A binder for this site on a DUF302 domain-containing protein from the PVC group faces a mixed chemical surface. Helices and an adjoining loop present aromatic and aliphatic side chains among acidic ones, so covering the nonpolar groups also means accommodating charges that are costly to take out of water.

Target: MPTQLTAEDARQSLNAHVAAKGAEVFDKYGPHIGWKELQQILKDDDCVRYPCEIVFDSTRLQPGELANPVPKGAQPGDGFTMFVHPLFMTQLAQVPAVVLYQLVLVNYGVFASADDAETYGAAALGLSKDEYYARLCSLADELASCGCA

Starting nanobody: QVQLQESGGGLVQAGGSLRLSCAASGRTFSTYAMGWFRQAPGKEREFVAAINRNGGSTYDADSVKGRFAISRDNAKNTVYLQMNSLKPEDTAVYYCAALRAFQGFTSEGGARYWGQGTQVTVSS

Modelled complex:
């Protein structure tokens, strides 16, 4: 066996893994991932490990948060409710950017970082990480302008 | 590539005031929400206050609501924490943080960059 893997090696390996998984999403469903494609992604066992359904409701969101996956029960197999800010009910085309960020938490839980989420979502949408970050910031600005805490 | 430097800490008597500053250097300060966190000896670091990218919305921890006010000046790449009616329990190292604008502001996990901290000590 080679030298034992460190915690940093594991973090770097997960980031590379999610980059590859994001690229697979782009190859299969891109280049234009809208609401219909997102529904297919959520049912695709190669993309999402556990059942995950979207609910437009801000009561489980912190200020500034676009979406949050909440476990339905004690086991990941019980599934998740993906709470998405209600502002996006009238902007379904924007929901993939918001949800793809959060799928890393659904699939990998506490092992995943915010950087992993940015890596995955950017790859899935065929964007650079900087472009993806800017897109998410623009969506967050819309929350601030609507007065929705 | 944002570097954060806090200043303005020190020793103050209970009931007094201090104003903390956090100067940012590097690119694109305005792409971040900004926050203040604090850590008292033997305790976990806790959220104090946050402000969105353009300064239009602020969020305060219950323990400081009405006493502390966060603000920012994007032209000067600076975020401030005005601390009034200080209490001994406000004694802590105060950290400035650059926060991802689309994540919850109260989570340390949303912070991309941290300052080195500045000590605030409130004597009775």
């Amino acid at each position: 066996m080679p030298t034992q893997l460190t915690a940093e090696d594991a973090r770097q390996s997960l980031n590379a893994h999610v980059a590859a998984k994001g690229a697979e999403v782009f190859d299969k469903y891109g280049p234009h991932i809208g609401w219909k494609e997102l529904q297919q992604i959520l049912k695709d066992d190669d993309c999402v490990r556990y059942p995950c359904e979207i609910v437009f409701d801000s009561t489980r969101l912190q200020p500034g948060e676009l979406a949050n996956p909440v476990p339905k029960g004690a086991q990941p197999g019980d599934g998740f409710t993906m709470f998405v800010h209600p502002l996006f009910m009238t902007q379904l085309a924007q929901v993939p950017a918001v949800v793809l960020y959060q799928l890393v938490l659904v699939n990998y839980g506490v092992f995943a970082s915010a950087d992993d989420a940015e890596t995955y979502g950017a790859a899935a949408l065929g964007l650079s990480k900087d472009e993806y970050y800017a897109r998410l910031c623009s969506l967050a600005d819309e929350l601030a302008s609507c007065g929705c805490a | 590539q944002v570097q954060l430097q806090e200043s303005g800490g020190g020793l103050v008597q209970a009931g007094g005031s201090l104003r903390l500053s956090c100067a940012a250097s590097g690119r694109t300060f305005s792409t971040y929400a900004m926050g203040w966190f604090r850590q008292a000896p033997g305790k976990e670091r806790e959220f104090v206050a946050a402000i969105n990218r353009n300064g239009g919305s602020t969020y305060d921890a219950d323990s400081v609501k009405g006493r502390f006010a966060i603000s920012r000046d994007n032209a000067k790449n600076t975020v401030y924490l005005q601390m009034n009616s200080l209490k001994p329990e406000d004694t802590a190292v105060y950290y400035c943080a650059a926060l991802r604008a689309f994540q919850g502001f109260t989570s340390e996990g949303g912070a991309r960059y941290w300052g080195q901290g500045t000590q605030v000590t409130v004597s009775s």

All structures and binding effects here come from computation, not measurement. Numbering is sequential along each chain and follows no antibody scheme.

At the start, the nanobody's CDR3 reaches from the target's helices to its Gln62–Leu66 loop. CDR1 meets target Tyr133, while CDR2 contacts target Asp141 and Pro63. Every substitution is in the binder, and each variant is built on and compared with the best design so far, the incumbent.

## Variant 1: positions 99, 102 and 103

The substitutions p.Leu99Trp, p.Phe102Asn and p.Gln103Met all fall in CDR3. Leu99 grazes target Tyr133, Gln103 hydrogen-bonds to target Tyr101, and Phe102 nestles among target Leu66, Tyr101, Tyr133, Leu136 and Cys137. Under these substitutions, predicted binding is far worse, and the starting design stays. No reliable pose emerges. Putting a small amide in the phenyl ring's hydrophobic surroundings is a likely cost, although the three changes cannot be separated.

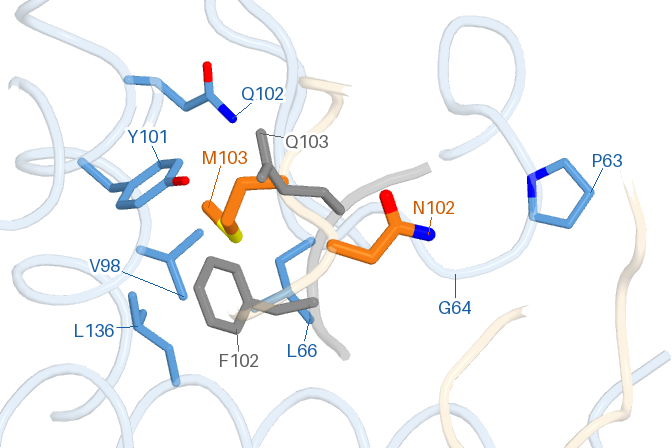
Substitutions p.Phe102Asn and p.Gln103Met, with old side chains gray, new ones orange, and target residues including Leu66, Tyr101 and Leu136 blue. Throughout, dashed lines are the polar contacts of just the one model drawn; the text follows the consensus of the predictions, so the two can differ.

## Variant 2: position 100

In CDR3, p.Arg100Ser replaces an arginine that lies against target Ala114 and Tyr133 and forms a salt bridge with target Glu118. For p.Arg100Ser, the model expects binding to fall, so it is dropped. The serine cannot be placed with confidence, but it may be too small and polar to cover the surface beneath arginine's aliphatic stem.

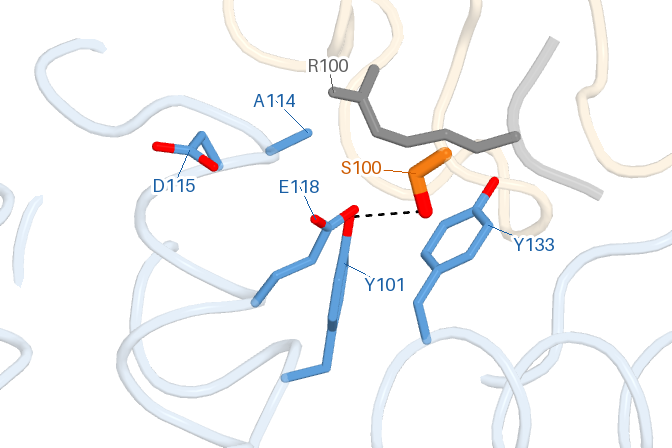
Substitution p.Arg100Ser beside target Ala114, Glu118 and Tyr133.

## Variant 3: positions 32, 99 and 101

Here p.Tyr32Val in CDR1 joins p.Leu99Arg and p.Ala101Gly in CDR3. All three original residues brush target Tyr133, and Ala101 also skims target Gly64, Cys137 and Ala140. For binding, the combination is predicted to be very harmful, and the incumbent stands. There is no dependable pose, and such light contacts do not explain the loss. These residues may help shape the binder's loops.

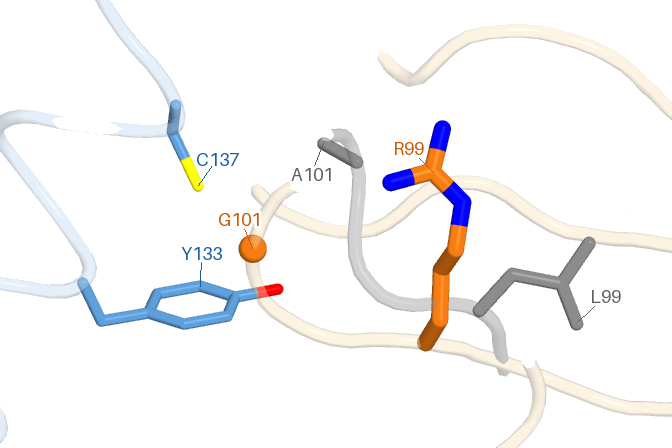
Substitutions p.Ala101Gly and p.Leu99Arg, laid onto the earlier design's pose, near target Tyr133 and Cys137.

## Variant 4: position 100

With p.Arg100Ile, a branched hydrocarbon replaces the arginine that contacts target Ala114, Glu118 and Tyr133. Assessed against the target, this variant shows a predicted gain in affinity and becomes the incumbent.

Ile100 makes only glancing contact with target Tyr101, Ala114 and Tyr133, but binder Arg112 now supplies the salt bridge to Glu118. Binder Gln103 also moves its hydrogen bond from target Tyr101 to target Gln102. Position 100 apparently needs no charge, and the contrast with serine suggests that nonpolar bulk helps there.

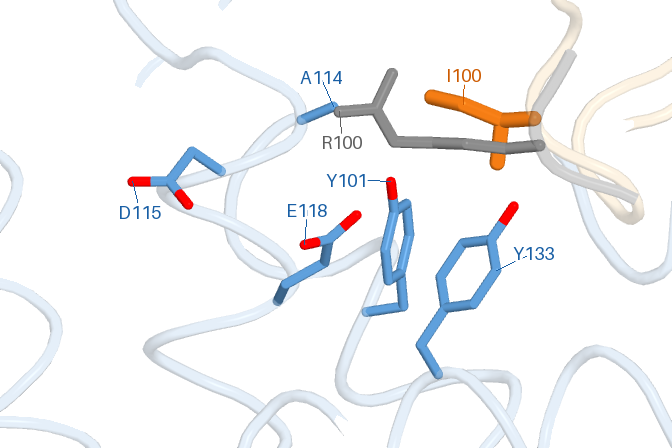
Substitution p.Arg100Ile with target Tyr101, Ala114, Glu118 and Tyr133.

## Variant 5: positions 100, 102 and 105

This variant combines p.Ile100Leu, p.Phe102Gln and p.Phe105Met. Ile100 sits loosely by target Ala114, while Phe102 fills its hydrophobic pocket and shares a backbone hydrogen bond with target Leu66. Phe105 rests on target Pro63 and Gly64, bonding backbone to backbone with the proline. Owing to these substitutions, the modelled complex weakens greatly, and none is kept. Its geometry is uncertain. An amide at binder position 102 is again a suspect, though not an isolated one.

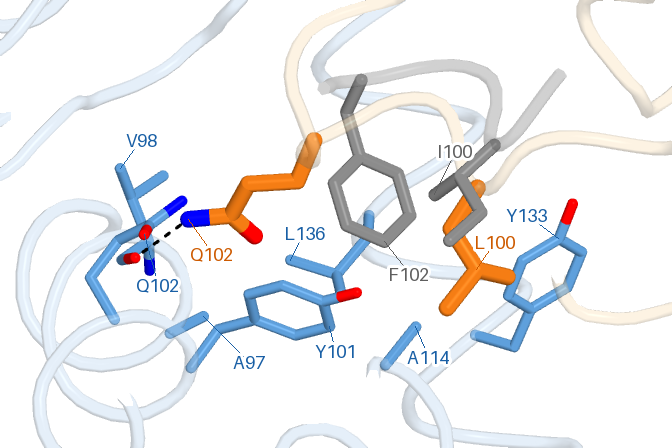
Substitutions p.Phe102Gln and p.Ile100Leu among target Tyr101, Ala114, Tyr133 and Leu136.

## Variant 6: positions 104 and 105

The CDR3 pair p.Gly104Asn and p.Phe105Leu faces the target loop, where Gly104 skims the stretch from Gln62 to Glu65 and Phe105 covers Pro63 and Gly64. Under this pair, predicted binding is better, and both are carried forward.

Asn104 packs against target Gln62 and Glu65, while Leu105 preserves the phenylalanine's contacts, backbone bond included. Binder Thr106 gains packing on target Pro63. Binder Gln103 returns its hydrogen bond from target Gln102 to Tyr101 but stops packing on that ring, and binder Phe102 loses its backbone bond to target Leu66. Fuller coverage of the loop may explain the gain, but neither substitution can claim it alone.

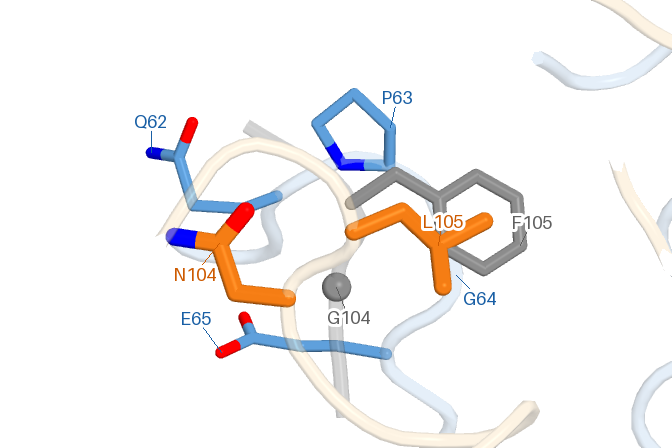
Substitutions p.Gly104Asn and p.Phe105Leu along target Gln62, Pro63, Gly64 and Glu65.

## Variant 7: positions 32, 100 and 105

Next come p.Tyr32Arg, p.Ile100Leu and p.Leu105Val. Tyr32 grazes target Tyr133, Ile100 lightly meets target Tyr101, Ala114, Glu118 and Tyr133, and Leu105 lies on target Pro63 and Gly64. For this set, the model expects binding to fall steeply, leaving the incumbent in place. No convincing pose is found. Valine might fit the loop poorly, or the new charge might disturb CDR1.

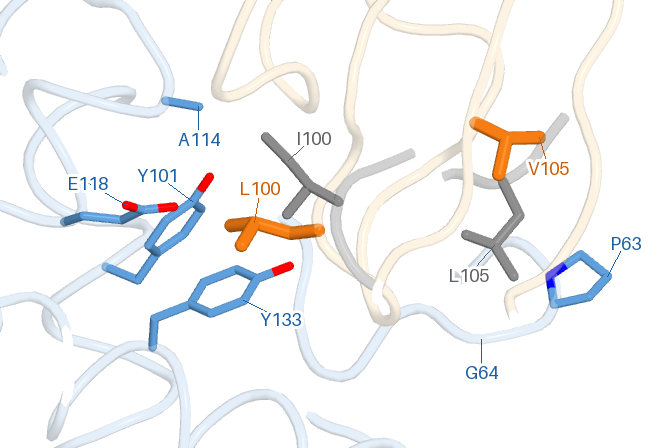
Substitutions p.Ile100Leu and p.Leu105Val with target Pro63, Gly64, Ala114 and Tyr133.

## Variant 8: position 53

In CDR2, p.Arg53Lys changes a residue that leans on target Cys137 and pairs with target Asp141. For binding, this substitution is predicted to be very harmful, so arginine stays. The new contacts cannot be assigned, but positive charge alone seems insufficient. The flat guanidinium probably offers reach and hydrogen-bond geometry that lysine's amine cannot match.

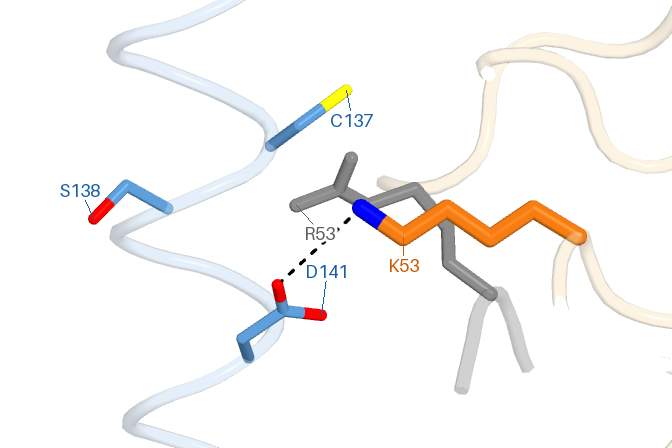
Substitution p.Arg53Lys beside target Cys137, Ser138 and Asp141.

## Variant 9: positions 53 and 105

With p.Arg53Trp and p.Leu105His, rings replace the arginine at target Cys137 and Asp141 and the leucine at target Pro63 and Gly64. Assessed against the target, the variant shows a large predicted loss in affinity and is set aside. It has no trustworthy pose. Tryptophan cannot form the salt bridge, which may matter, although histidine could contribute too.

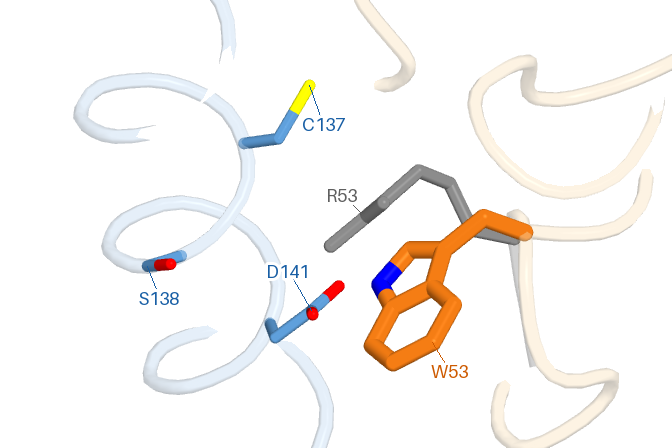
Substitution p.Arg53Trp, overlaid on the earlier design's pose, with target Cys137, Ser138 and Asp141.

## Variant 10: position 105

On its own, p.Leu105Ser puts a small hydroxyl side chain where leucine covers target Pro63 and Gly64. Owing to this substitution, the modelled complex weakens sharply, and leucine is retained. The binding mode is unresolved. Serine could in principle make the same backbone hydrogen bond, so lost nonpolar packing, which both phenylalanine and leucine provide, is the likelier cause.

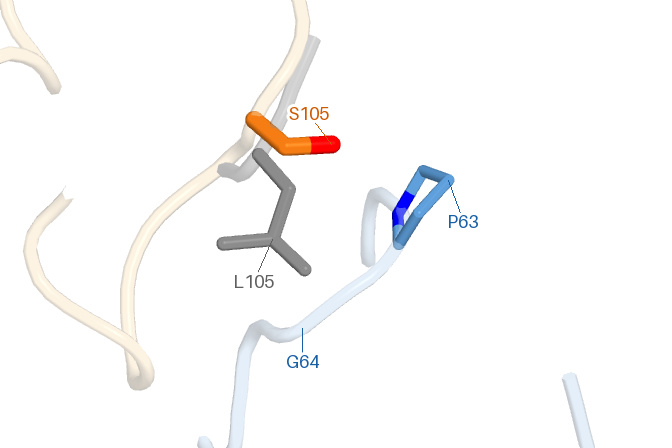
Substitution p.Leu105Ser, placed on the earlier design's pose, against target Pro63 and Gly64.

## Variant 11: positions 31, 57 and 109

Each CDR receives one of p.Thr31Trp, p.Ser57Met and p.Gly109Ser. Thr31 has a backbone hydrogen bond to target Tyr133, Ser57 just reaches target Ala144, and Gly109 has no persistent target contact. Under these substitutions, predicted binding is better, and all three enter the incumbent.

Trp31 keeps the backbone bond and adds packing against target Asp130 and Tyr133. Met57 settles on target Ala144, and binder Ala101 gains a backbone hydrogen bond to target Tyr133. Ser109 still makes no steady contact. The larger side chains plausibly bury more surface, but their individual shares are unknown.

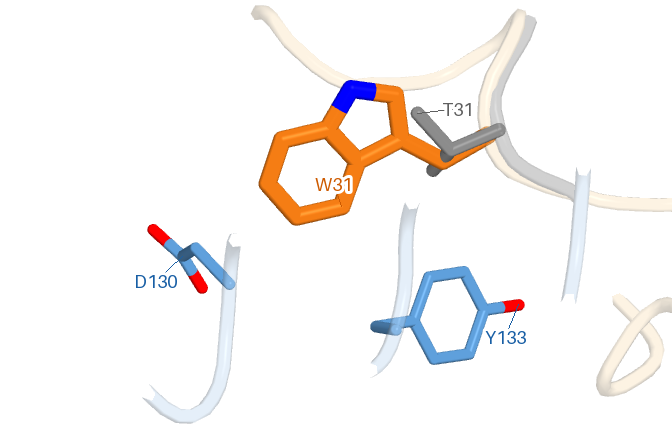
Substitution p.Thr31Trp beside target Asp130 and Tyr133.

## Variant 12: position 102

The substitution p.Phe102Leu puts an aliphatic group in place of the ring held among target Leu66, Tyr101, Tyr133, Leu136 and Cys137. For p.Phe102Leu, the model expects binding to fall a long way, so phenylalanine remains. No pose is secure, but this time the position is tested alone. Hydrophobicity seems not to suffice, and the pocket probably needs the ring's size and flat shape.

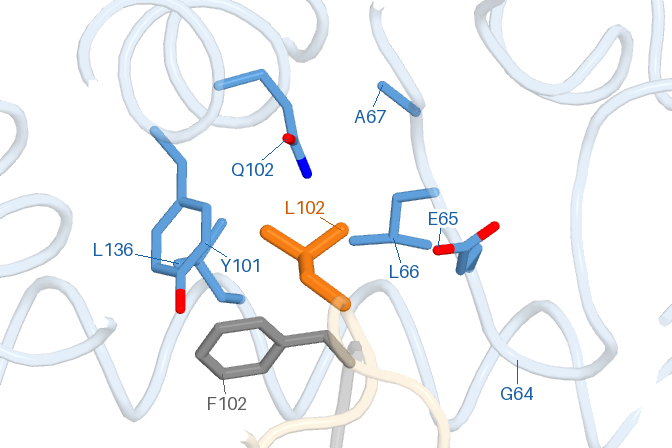
Substitution p.Phe102Leu among target Leu66, Tyr101 and Leu136.

## Variant 13: position 103

With p.Gln103Glu, a carboxylate replaces the amide of the residue that hydrogen-bonds to target Tyr101. For binding, the change is predicted to be essentially inconsequential, and the incumbent keeps glutamine. Glu103 retains the bond and also packs against the tyrosine. The two side chains are similar in shape and both accept hydrogen bonds, which may explain the tolerance.

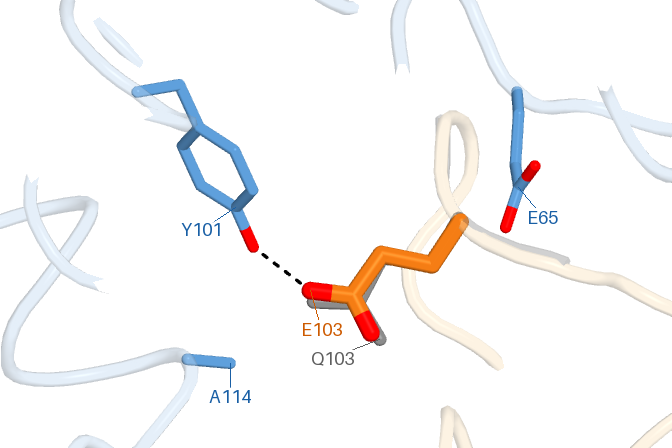
Substitution p.Gln103Glu near target Glu65, Tyr101 and Ala114.

## Variant 14: positions 102, 103 and 105

Here CDR3 takes p.Phe102Asn, p.Gln103Arg and p.Leu105Asn. The original residues respectively occupy the hydrophobic pocket, bond to target Tyr101, and cover target Pro63 and Gly64. Assessed against the target, the variant shows a large computed loss in affinity and is discarded. Its contacts are indeterminate, but removing two nonpolar side chains, each sensitive when changed alone, could account for the result. Arginine's own effect cannot be read.

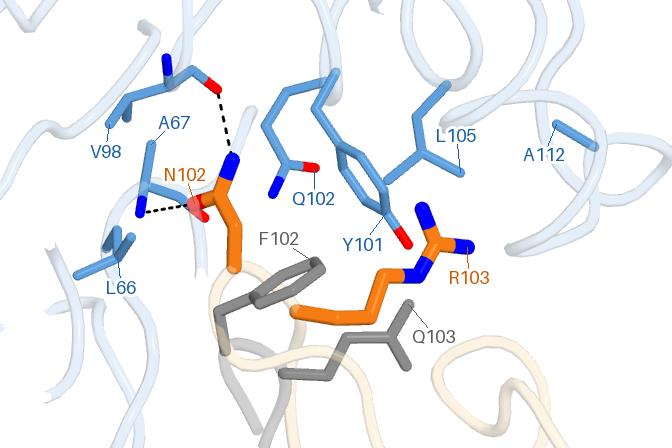
Substitutions p.Phe102Asn and p.Gln103Arg with target Leu66, Val98, Tyr101 and Gln102.

## Variant 15: position 59

In CDR2, p.Tyr59Leu replaces a tyrosine resting against target Pro63. Owing to this substitution, the predicted complex weakens, and tyrosine is kept. Leu59 still packs against the proline, but binder Thr106 no longer does. Aromatic faces pair well with proline rings, and tyrosine may also help seat the neighbouring CDR3 segment.

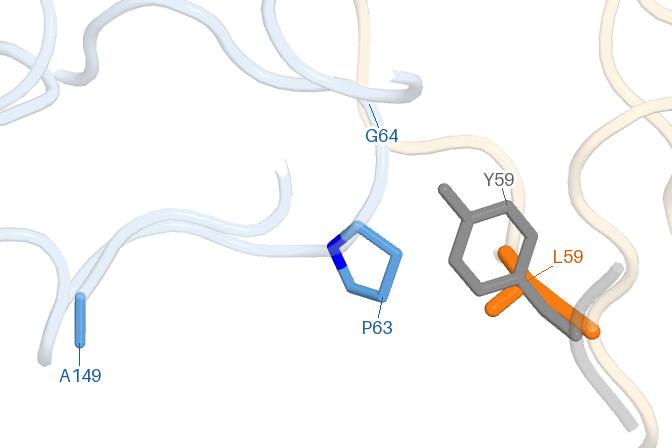
Substitution p.Tyr59Leu beside target Pro63 and Gly64.

## Variant 16: positions 104 and 106

The pair p.Asn104Phe and p.Thr106Ile brings larger hydrophobic groups to where Asn104 meets target Gln62 and Glu65 and Thr106 meets target Pro63. Under these substitutions, predicted binding is far worse, and neither is adopted. With no reliable structure, the cause stays open: the added bulk may crowd the loop or shield its polar groups from water.

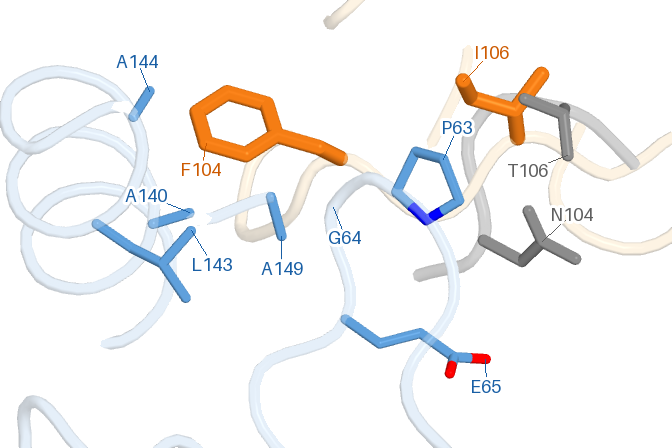
Substitutions p.Asn104Phe and p.Thr106Ile, laid onto the earlier design's pose, near target Pro63, Glu65, Ala140 and Leu143.

## What the predictions favor

The best design overall is variant 11, which carries p.Thr31Trp, p.Ser57Met, p.Arg100Ile, p.Gly104Asn, p.Phe105Leu and p.Gly109Ser. It is predicted to bind far better than the starting nanobody, and its interface is modelled with confidence.

Final nanobody: QVQLQESGGGLVQAGGSLRLSCAASGRTFSWYAMGWFRQAPGKEREFVAAINRNGGMTYDADSVKGRFAISRDNAKNTVYLQMNSLKPEDTAVYYCAALIAFQNLTSESGARYWGQGTQVTVSS

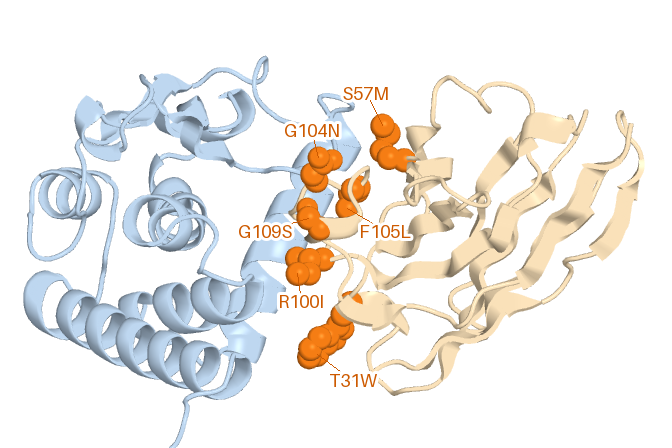
The whole final complex, with the target pale blue, the binder pale orange, and side chains that differ from the start as orange spheres.

The predictions favor an interface built on three binder residues: aromatic Phe102 in the hydrophobic pocket, Arg53 paired with target Asp141, and a sizeable nonpolar residue such as Leu105 over target Pro63 and Gly64. Binder position 59 prefers tyrosine to leucine against the same proline. Isoleucine suits position 100, with binder Arg112 meeting target Glu118, and position 103 accepts glutamine or glutamate as a partner for target Tyr101.

Around this core, the predictions favor added coverage: Trp31 on target Asp130 and Tyr133, Met57 on target Ala144, and Asn104 on target Gln62 and Glu65, though each is supported only in combination. They argue against serine at binder positions 100 or 105, against bulky hydrophobic groups at 104 and 106 together, and against even the conservative-looking replacements of Phe102 by leucine and Arg53 by lysine.